Designing a minibinder against a winged helix-turn-helix protein

The target is a winged helix-turn-helix domain-containing protein from Burkholderiaceae, possibly represented here by a single domain.

Target sequence: VLLARIDSLLRRAYSLNAETAVREFGPYRFDANLKQAYVGDQPVNLTMKEFELALLLFQNLDRPLSRAHIVDLIWKQAADIPSRTLDTHMSMLRAKLGLRPGSGYRLTPIYGYGYRPERDERQEEVKS

Its site is largely helical. Target Thr85, Thr88, Met92 and Ala95 offer an uncharged surface, flanked by target Ile81 and Arg84 at one end and target Lys96 and Arg100 at the other. Target Gln42 through Glu50 supply a polar edge.

Starting binder, 89 residues: NEELEEEFADLGENAFNLYQQEDNMSEEQFQNQAEALEEVIDIQEDAIEEELEGEEDEEKKKYYKRMLKGFRRILRFIKRLRRRRRRRQ

The binder engages mainly through helices 1 and 2. Each mutant is compared with the incumbent, the best design so far, and residues belong to the binder unless marked as the target's. All structures and changes in binding described here come from computation, not from measurement.

Mutant 1. Glu3Asp with Gln33Tyr is predicted to weaken binding greatly. In helix 1, the shorter Asp3 lies against target Pro82 instead of Ile81. In helix 2, Tyr33 keeps target Lys96 but trades target Ala95 for Met92, and Gln29 loses its hydrogen bond to target Gln42. The ring may be too bulky, though either mutation could be responsible.

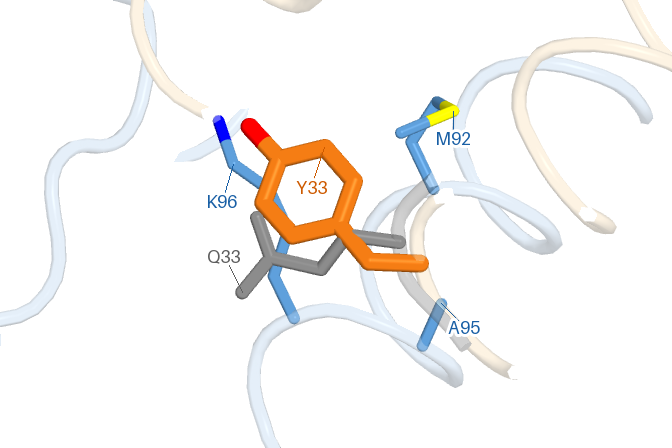
Gln33Tyr near target Met92, Ala95 and Lys96, with the old side chain gray, the new orange and target residues blue. These views use one predicted model apiece and draw its polar contacts as dashes; the text counts only contacts that most of the models share.

Mutant 2. With Gln44Asn and Ala47Leu in helix 2, the modelled interaction gets weaker. Both original residues touch target Arg84. Asn44 loses the hydrogen bond to it, perhaps for lack of reach, while Leu47 meets target Pro82 instead. New contacts, including a salt bridge from Asp46 to target Arg84, do not compensate.

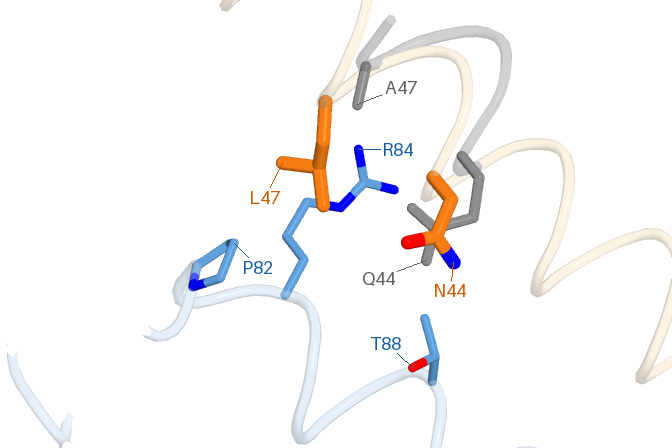
Gln44Asn and Ala47Leu beside target Pro82, Arg84 and Thr88.

Mutant 3. Glu3Met and Glu7His, in helix 1, are predicted to destabilize the complex severely. In the incumbent, Glu3 rests against target Ile81 and Glu7 hydrogen-bonds to target Thr85. The mutant cannot be placed reliably, so its contacts are unknown.

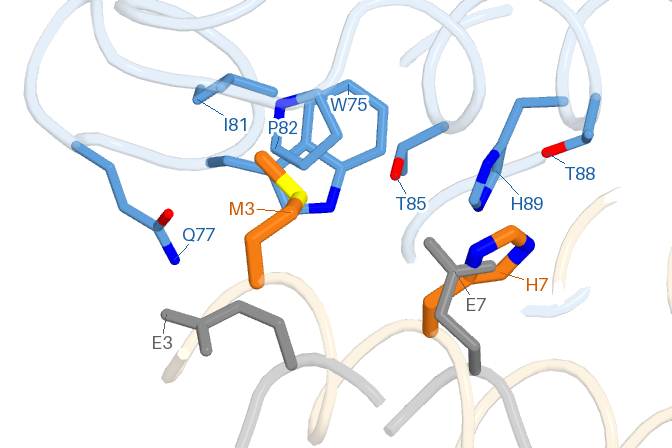
Glu3Met and Glu7His near target Trp75, Ile81 and Thr85.

Mutant 4. Asn32Asp and Ala47Gly, in helix 2, are predicted to strengthen binding. Asn32 only grazes target Ala95, whereas the negatively charged Asp32 forms a salt bridge with target Arg100. Gly47 largely withdraws from target Arg84, which now pairs with Glu51. Better charge pairing plausibly explains the gain, and both mutations are carried forward.

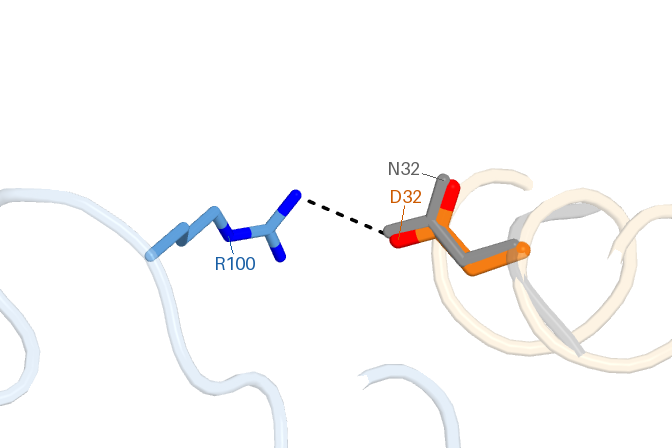
Asn32Asp beside target Arg100.

Mutant 5. Leu4Asp with Gln33Ile makes the modelled interaction much weaker. Ile33 retains the contacts with target Ala95 and Lys96, while position 4, in helix 1, exchanges faint contact with target Arg84 for faint contact with target Pro82. These changes explain little; replacing leucine with a charge might disturb the binder's own packing.

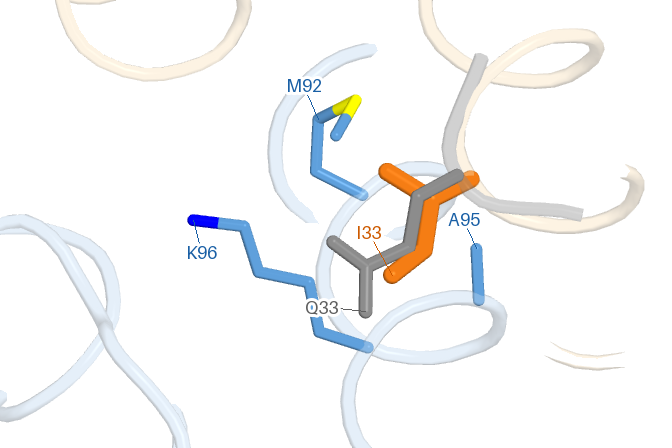
Gln33Ile with target Met92, Ala95 and Lys96.

Mutant 6. Val40Thr and Glu51Ser, in helix 2, are predicted to weaken binding. Threonine, similar to valine in shape but more polar, keeps target Thr88 and loses target Met92. Ser51 gives up the salt bridge to target Arg84, and Gln44's hydrogen bond to that arginine also disappears. Both nonpolar and polar losses may contribute.

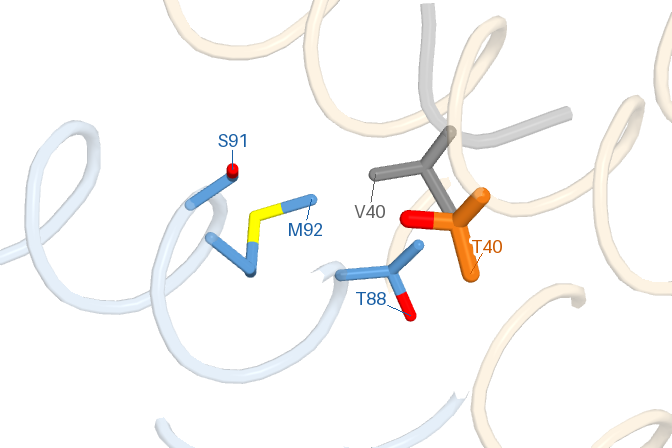
Val40Thr near target Thr88, Ser91 and Met92.

Mutant 7. Glu7Leu with Gln33Tyr is predicted to destabilize the complex greatly. The incumbent's residues touch target Thr85, Ala95 and Lys96, but no dependable arrangement emerges for the mutant. Tyr33 again accompanies a large setback, although it is not tested alone.

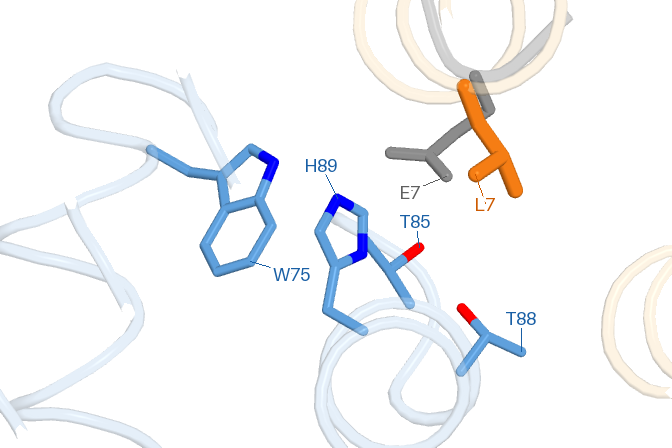
Glu7Leu, overlaid on the earlier design's pose, near target Trp75, Thr85 and His89.

Mutant 8. After Glu3Ala and Leu37Arg, the modelled interaction is far weaker. The binder's placement becomes uncertain. Previously, Glu3 meets target Ile81 and Leu37, in helix 2, lies against target Met92, a nonpolar neighbor that probably suits leucine better than charged arginine.

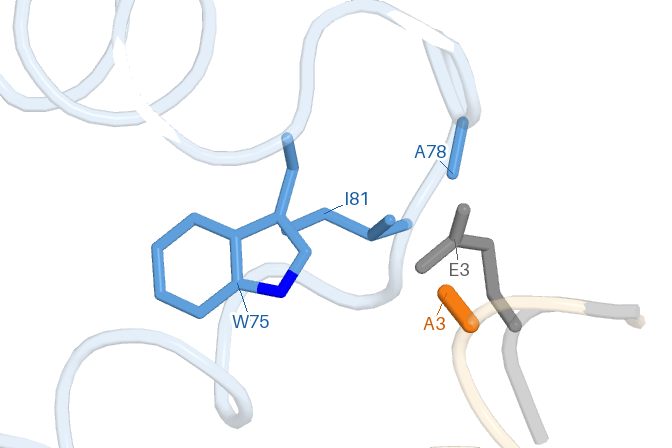
Glu3Ala beside target Trp75, Ala78 and Ile81.

Mutant 9. Glu13Gln and Asn17Asp, in helix 1, are predicted to stabilize the complex. Position 13 gives up a marginal contact with target Thr47, while Asp17 sits more snugly against target Asn45 than asparagine does. Relocating a negative charge may suit this polar edge, but the contacts give no firm explanation. Both mutations join the incumbent.

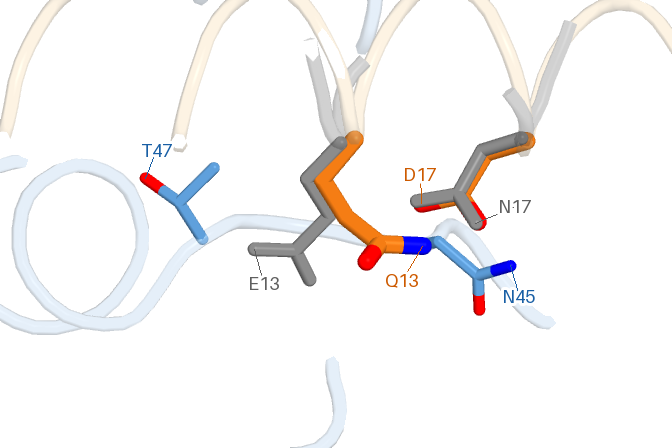
Glu13Gln and Asn17Asp with target Asn45 and Thr47.

Mutant 10. Asn14Leu with Gln44Glu is predicted to weaken binding sharply. In the incumbent, Asn14 of helix 1 hydrogen-bonds to target Glu50 and Lys96, and Gln44 to target Arg84. The mutant has no trustworthy bound structure. Glutamate could in principle still pair with arginine, so suspicion falls on leucine, whose side chain cannot hydrogen-bond.

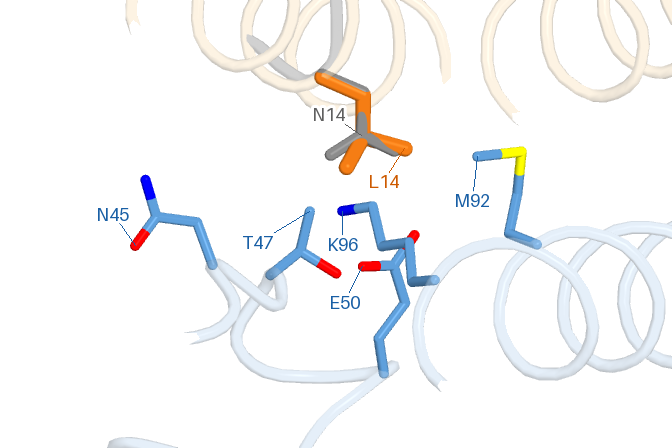
Asn14Leu, overlaid on the earlier design's pose, near target Glu50, Met92 and Lys96.

Mutant 11. Glu7Asn and Asp32Glu leave predicted binding essentially unchanged. Asn7 hydrogen-bonds to target Thr85, which Glu7 only brushes in this incumbent. Glu32 keeps the salt bridge to target Arg100 and reaches target Ala95. However, Glu28 loses its bridge to target Arg100 and Gln44 its bond to target Arg84, perhaps cancelling the gains. The incumbent stays.

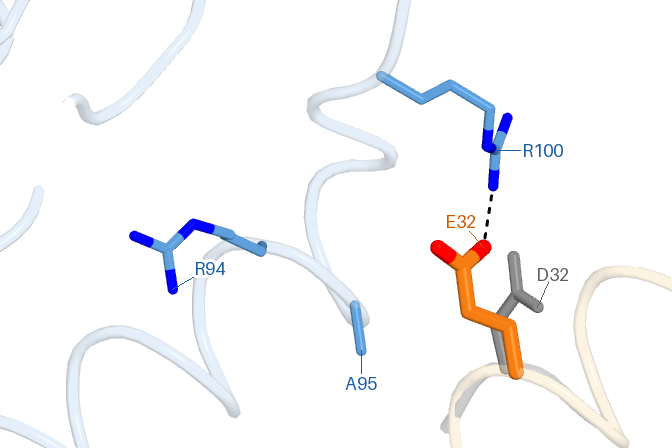
Asp32Glu near target Arg94, Ala95 and Arg100.

Mutant 12. With Glu3Ile and Gln33Ile, the modelled interaction gets stronger. Ile3 keeps target Ile81 while dropping target Ala78, and Ile33 keeps target Ala95 and Lys96. Isoleucine plausibly suits these nonpolar surfaces, including lysine's hydrocarbon stem. Glu7 also gains a hydrogen bond to target Thr85, and Glu6 settles against target Lys49. Both mutations are kept, and Leu4Asp now looks the likelier culprit in mutant 5.

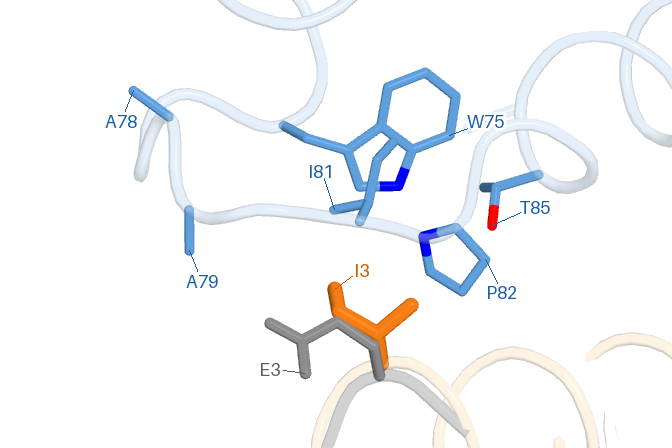
Glu3Ile among target Trp75, Ala78, Ile81 and Pro82.

Mutant 13. Val40His and Gln44Met are predicted to destabilize the complex. His40 hydrogen-bonds to target Thr88 but leaves target Met92 for Thr85, and Met44 loses the hydrogen bond to target Arg84. The binder shifts, possibly to accommodate histidine, and Ile3 parts from target Ile81.

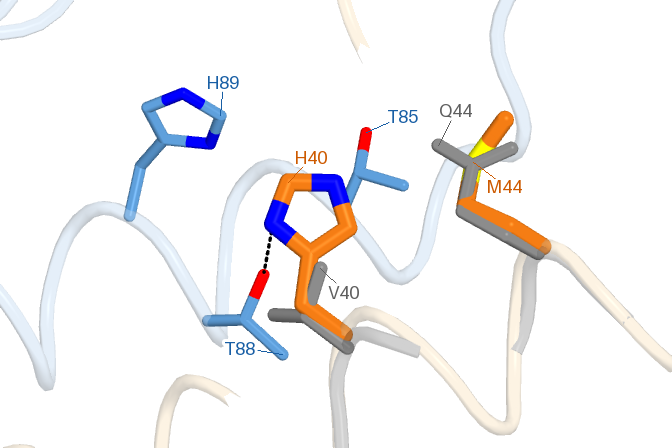
Val40His and Gln44Met near target Thr85, Thr88 and His89, with the old binder overlaid on the new pose.

Mutant 14. Asp32Glu with Ile43Trp makes the modelled interaction much weaker. Glu32 still pairs with target Arg100. In helix 2, Trp43 keeps target Thr88 but exchanges target Arg84 for Asp87, and Glu51 loses its bridge to that arginine. Since Glu32 is tolerated in mutant 11, tryptophan's bulk is the more probable cause.

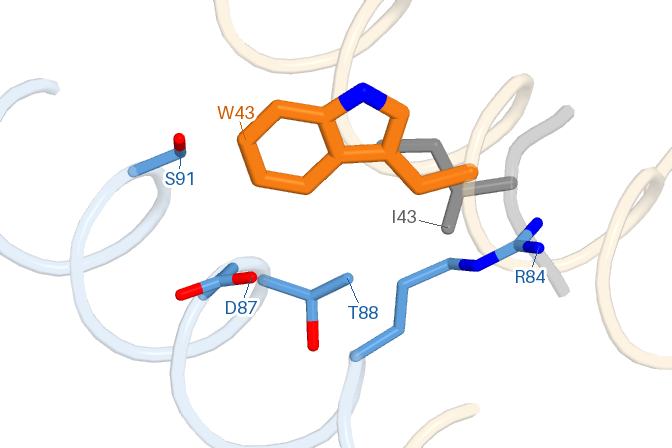
Ile43Trp beside target Arg84, Asp87, Thr88 and Ser91.

Mutant 15. Glu28Pro and Val40Leu, in helix 2, are predicted to weaken binding. Proline removes a salt bridge to target Arg100. Leu40 keeps target Thr88 but meets target Thr85 and His89 instead of Met92. As with His40, a larger side chain here accompanies a displaced binder, suggesting limited room.

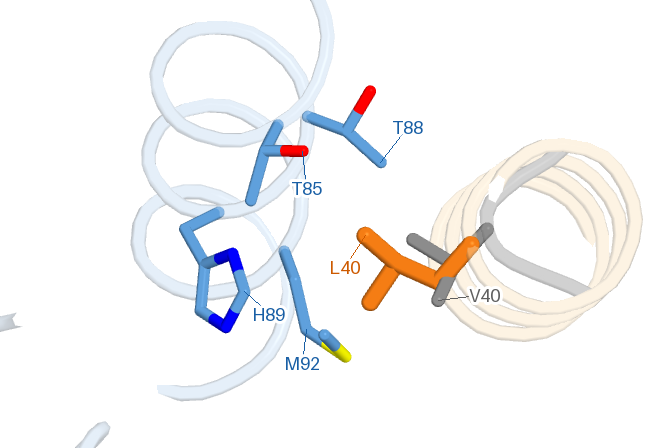
Val40Leu near target Thr85, Thr88, His89 and Met92, with the old binder overlaid on the new pose.

Mutant 16. Gln21Ile and Leu37Lys are predicted to destabilize the complex severely. The mutant's position on the target is unresolved. Gln21, in helix 1, scarcely reaches target Asn45 in the incumbent, so putting a charge where Leu37 meets target Met92 seems the greater problem, echoing Leu37Arg.

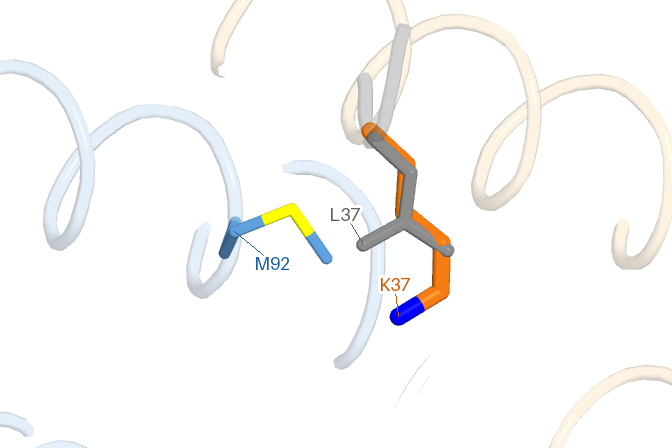
Leu37Lys beside target Met92.

Mutant 17. With Asp17Ala and Glu28Leu, the modelled interaction gets far weaker. Ala17 loses a light contact with target Asn45. Leu28 still touches target Arg100 but cannot form glutamate's salt bridge, and the links from Glu6 to target Lys49 and Gln29 to target Gln42 vanish. Mere contact appears a poor substitute for charge pairing.

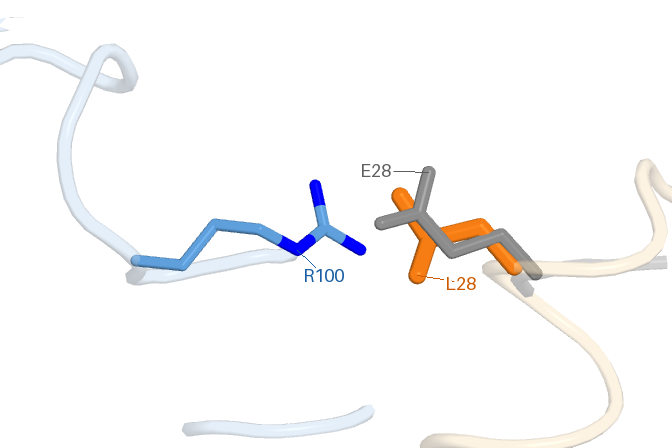
Glu28Leu beside target Arg100.

Mutant 18. Asn14Lys with Leu37Phe is predicted to weaken binding greatly. No reliable complex shows what replaces Asn14's hydrogen bonds or Leu37's nonpolar contact. Lysine might be repelled by target Lys96, and phenylalanine might crowd target Met92, but these possibilities cannot be separated.

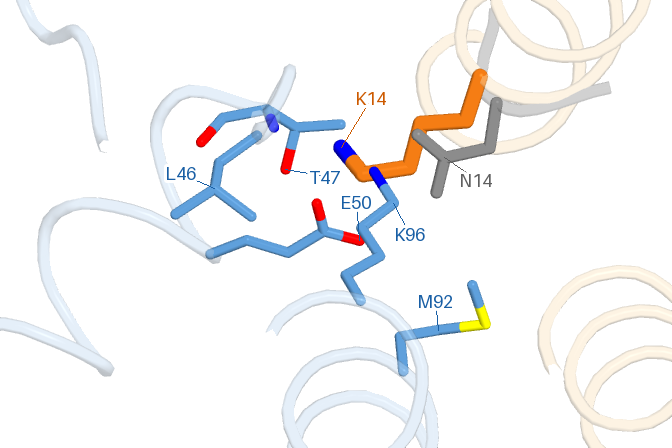
Asn14Lys, overlaid on the earlier design's pose, near target Glu50, Met92 and Lys96.

Mutant 19. Glu7Thr and Gln29Phe leave the modelled interaction much weaker. The shorter Thr7 loses the hydrogen bond to target Thr85. Phe29, in helix 2, loses the one to target Gln42 and only skims target Ala95 and Lys96. Glu6's salt bridge to target Lys49 also breaks, so lost polar pairing is a plausible cause.

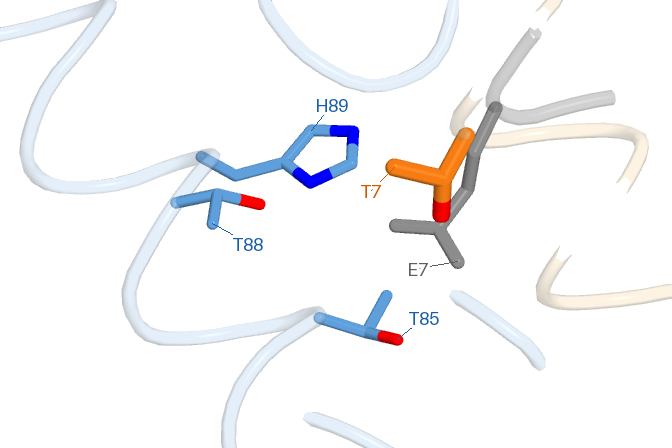
Glu7Thr near target Thr85, Thr88 and His89.

The best design overall is mutant 12, which carries Glu3Ile, Glu13Gln, Asn17Asp, Asn32Asp, Gln33Ile and Ala47Gly. It is predicted to bind far more strongly than the starting binder, and its interface is modelled with confidence.

Final sequence: NEILEEEFADLGQNAFDLYQQEDNMSEEQFQDIAEALEEVIDIQEDGIEEELEGEEDEEKKKYYKRMLKGFRRILRFIKRLRRRRRRRQ

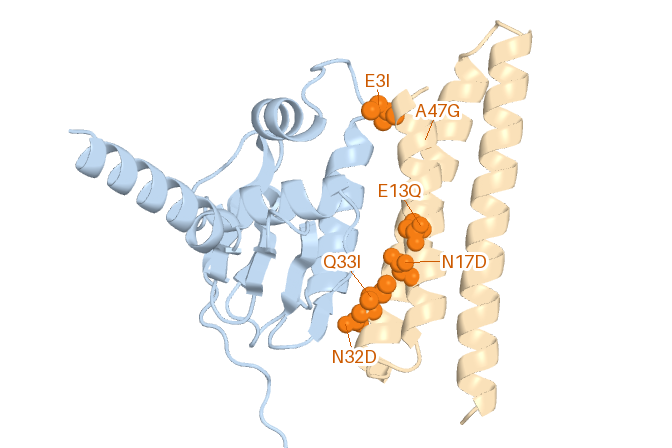
The final complex, with the target pale blue, the binder pale orange and side chains that differ from the start as orange spheres.

For this target, the predictions favor moderately sized nonpolar side chains along helix 2: Ile33 against target Ala95 and Lys96, Leu37 against target Met92, Val40 against target Thr88 and Met92, and Ile43 against target Arg84 and Thr88. From helix 1, Ile3 covers target Ile81.

Around this strip, they favor acids facing the target's basic residues: Glu28 and Asp32 at target Arg100, Glu51 at target Arg84, and Glu6 at target Lys49. Hydrogen-bonding side chains complete the interface, with Asn14 at target Glu50 and Lys96, Glu7 at target Thr85, Gln29 at target Gln42, and Gln44 at target Arg84.

Because the mutations come in pairs, preferences at single positions remain inferences. With that caution, the predictions favor avoiding positive charge at binder position 37, aromatic bulk at 33, 37 and 43, larger or more polar residues at 40, and nonpolar replacements for the polar partners at 14, 28 and 29.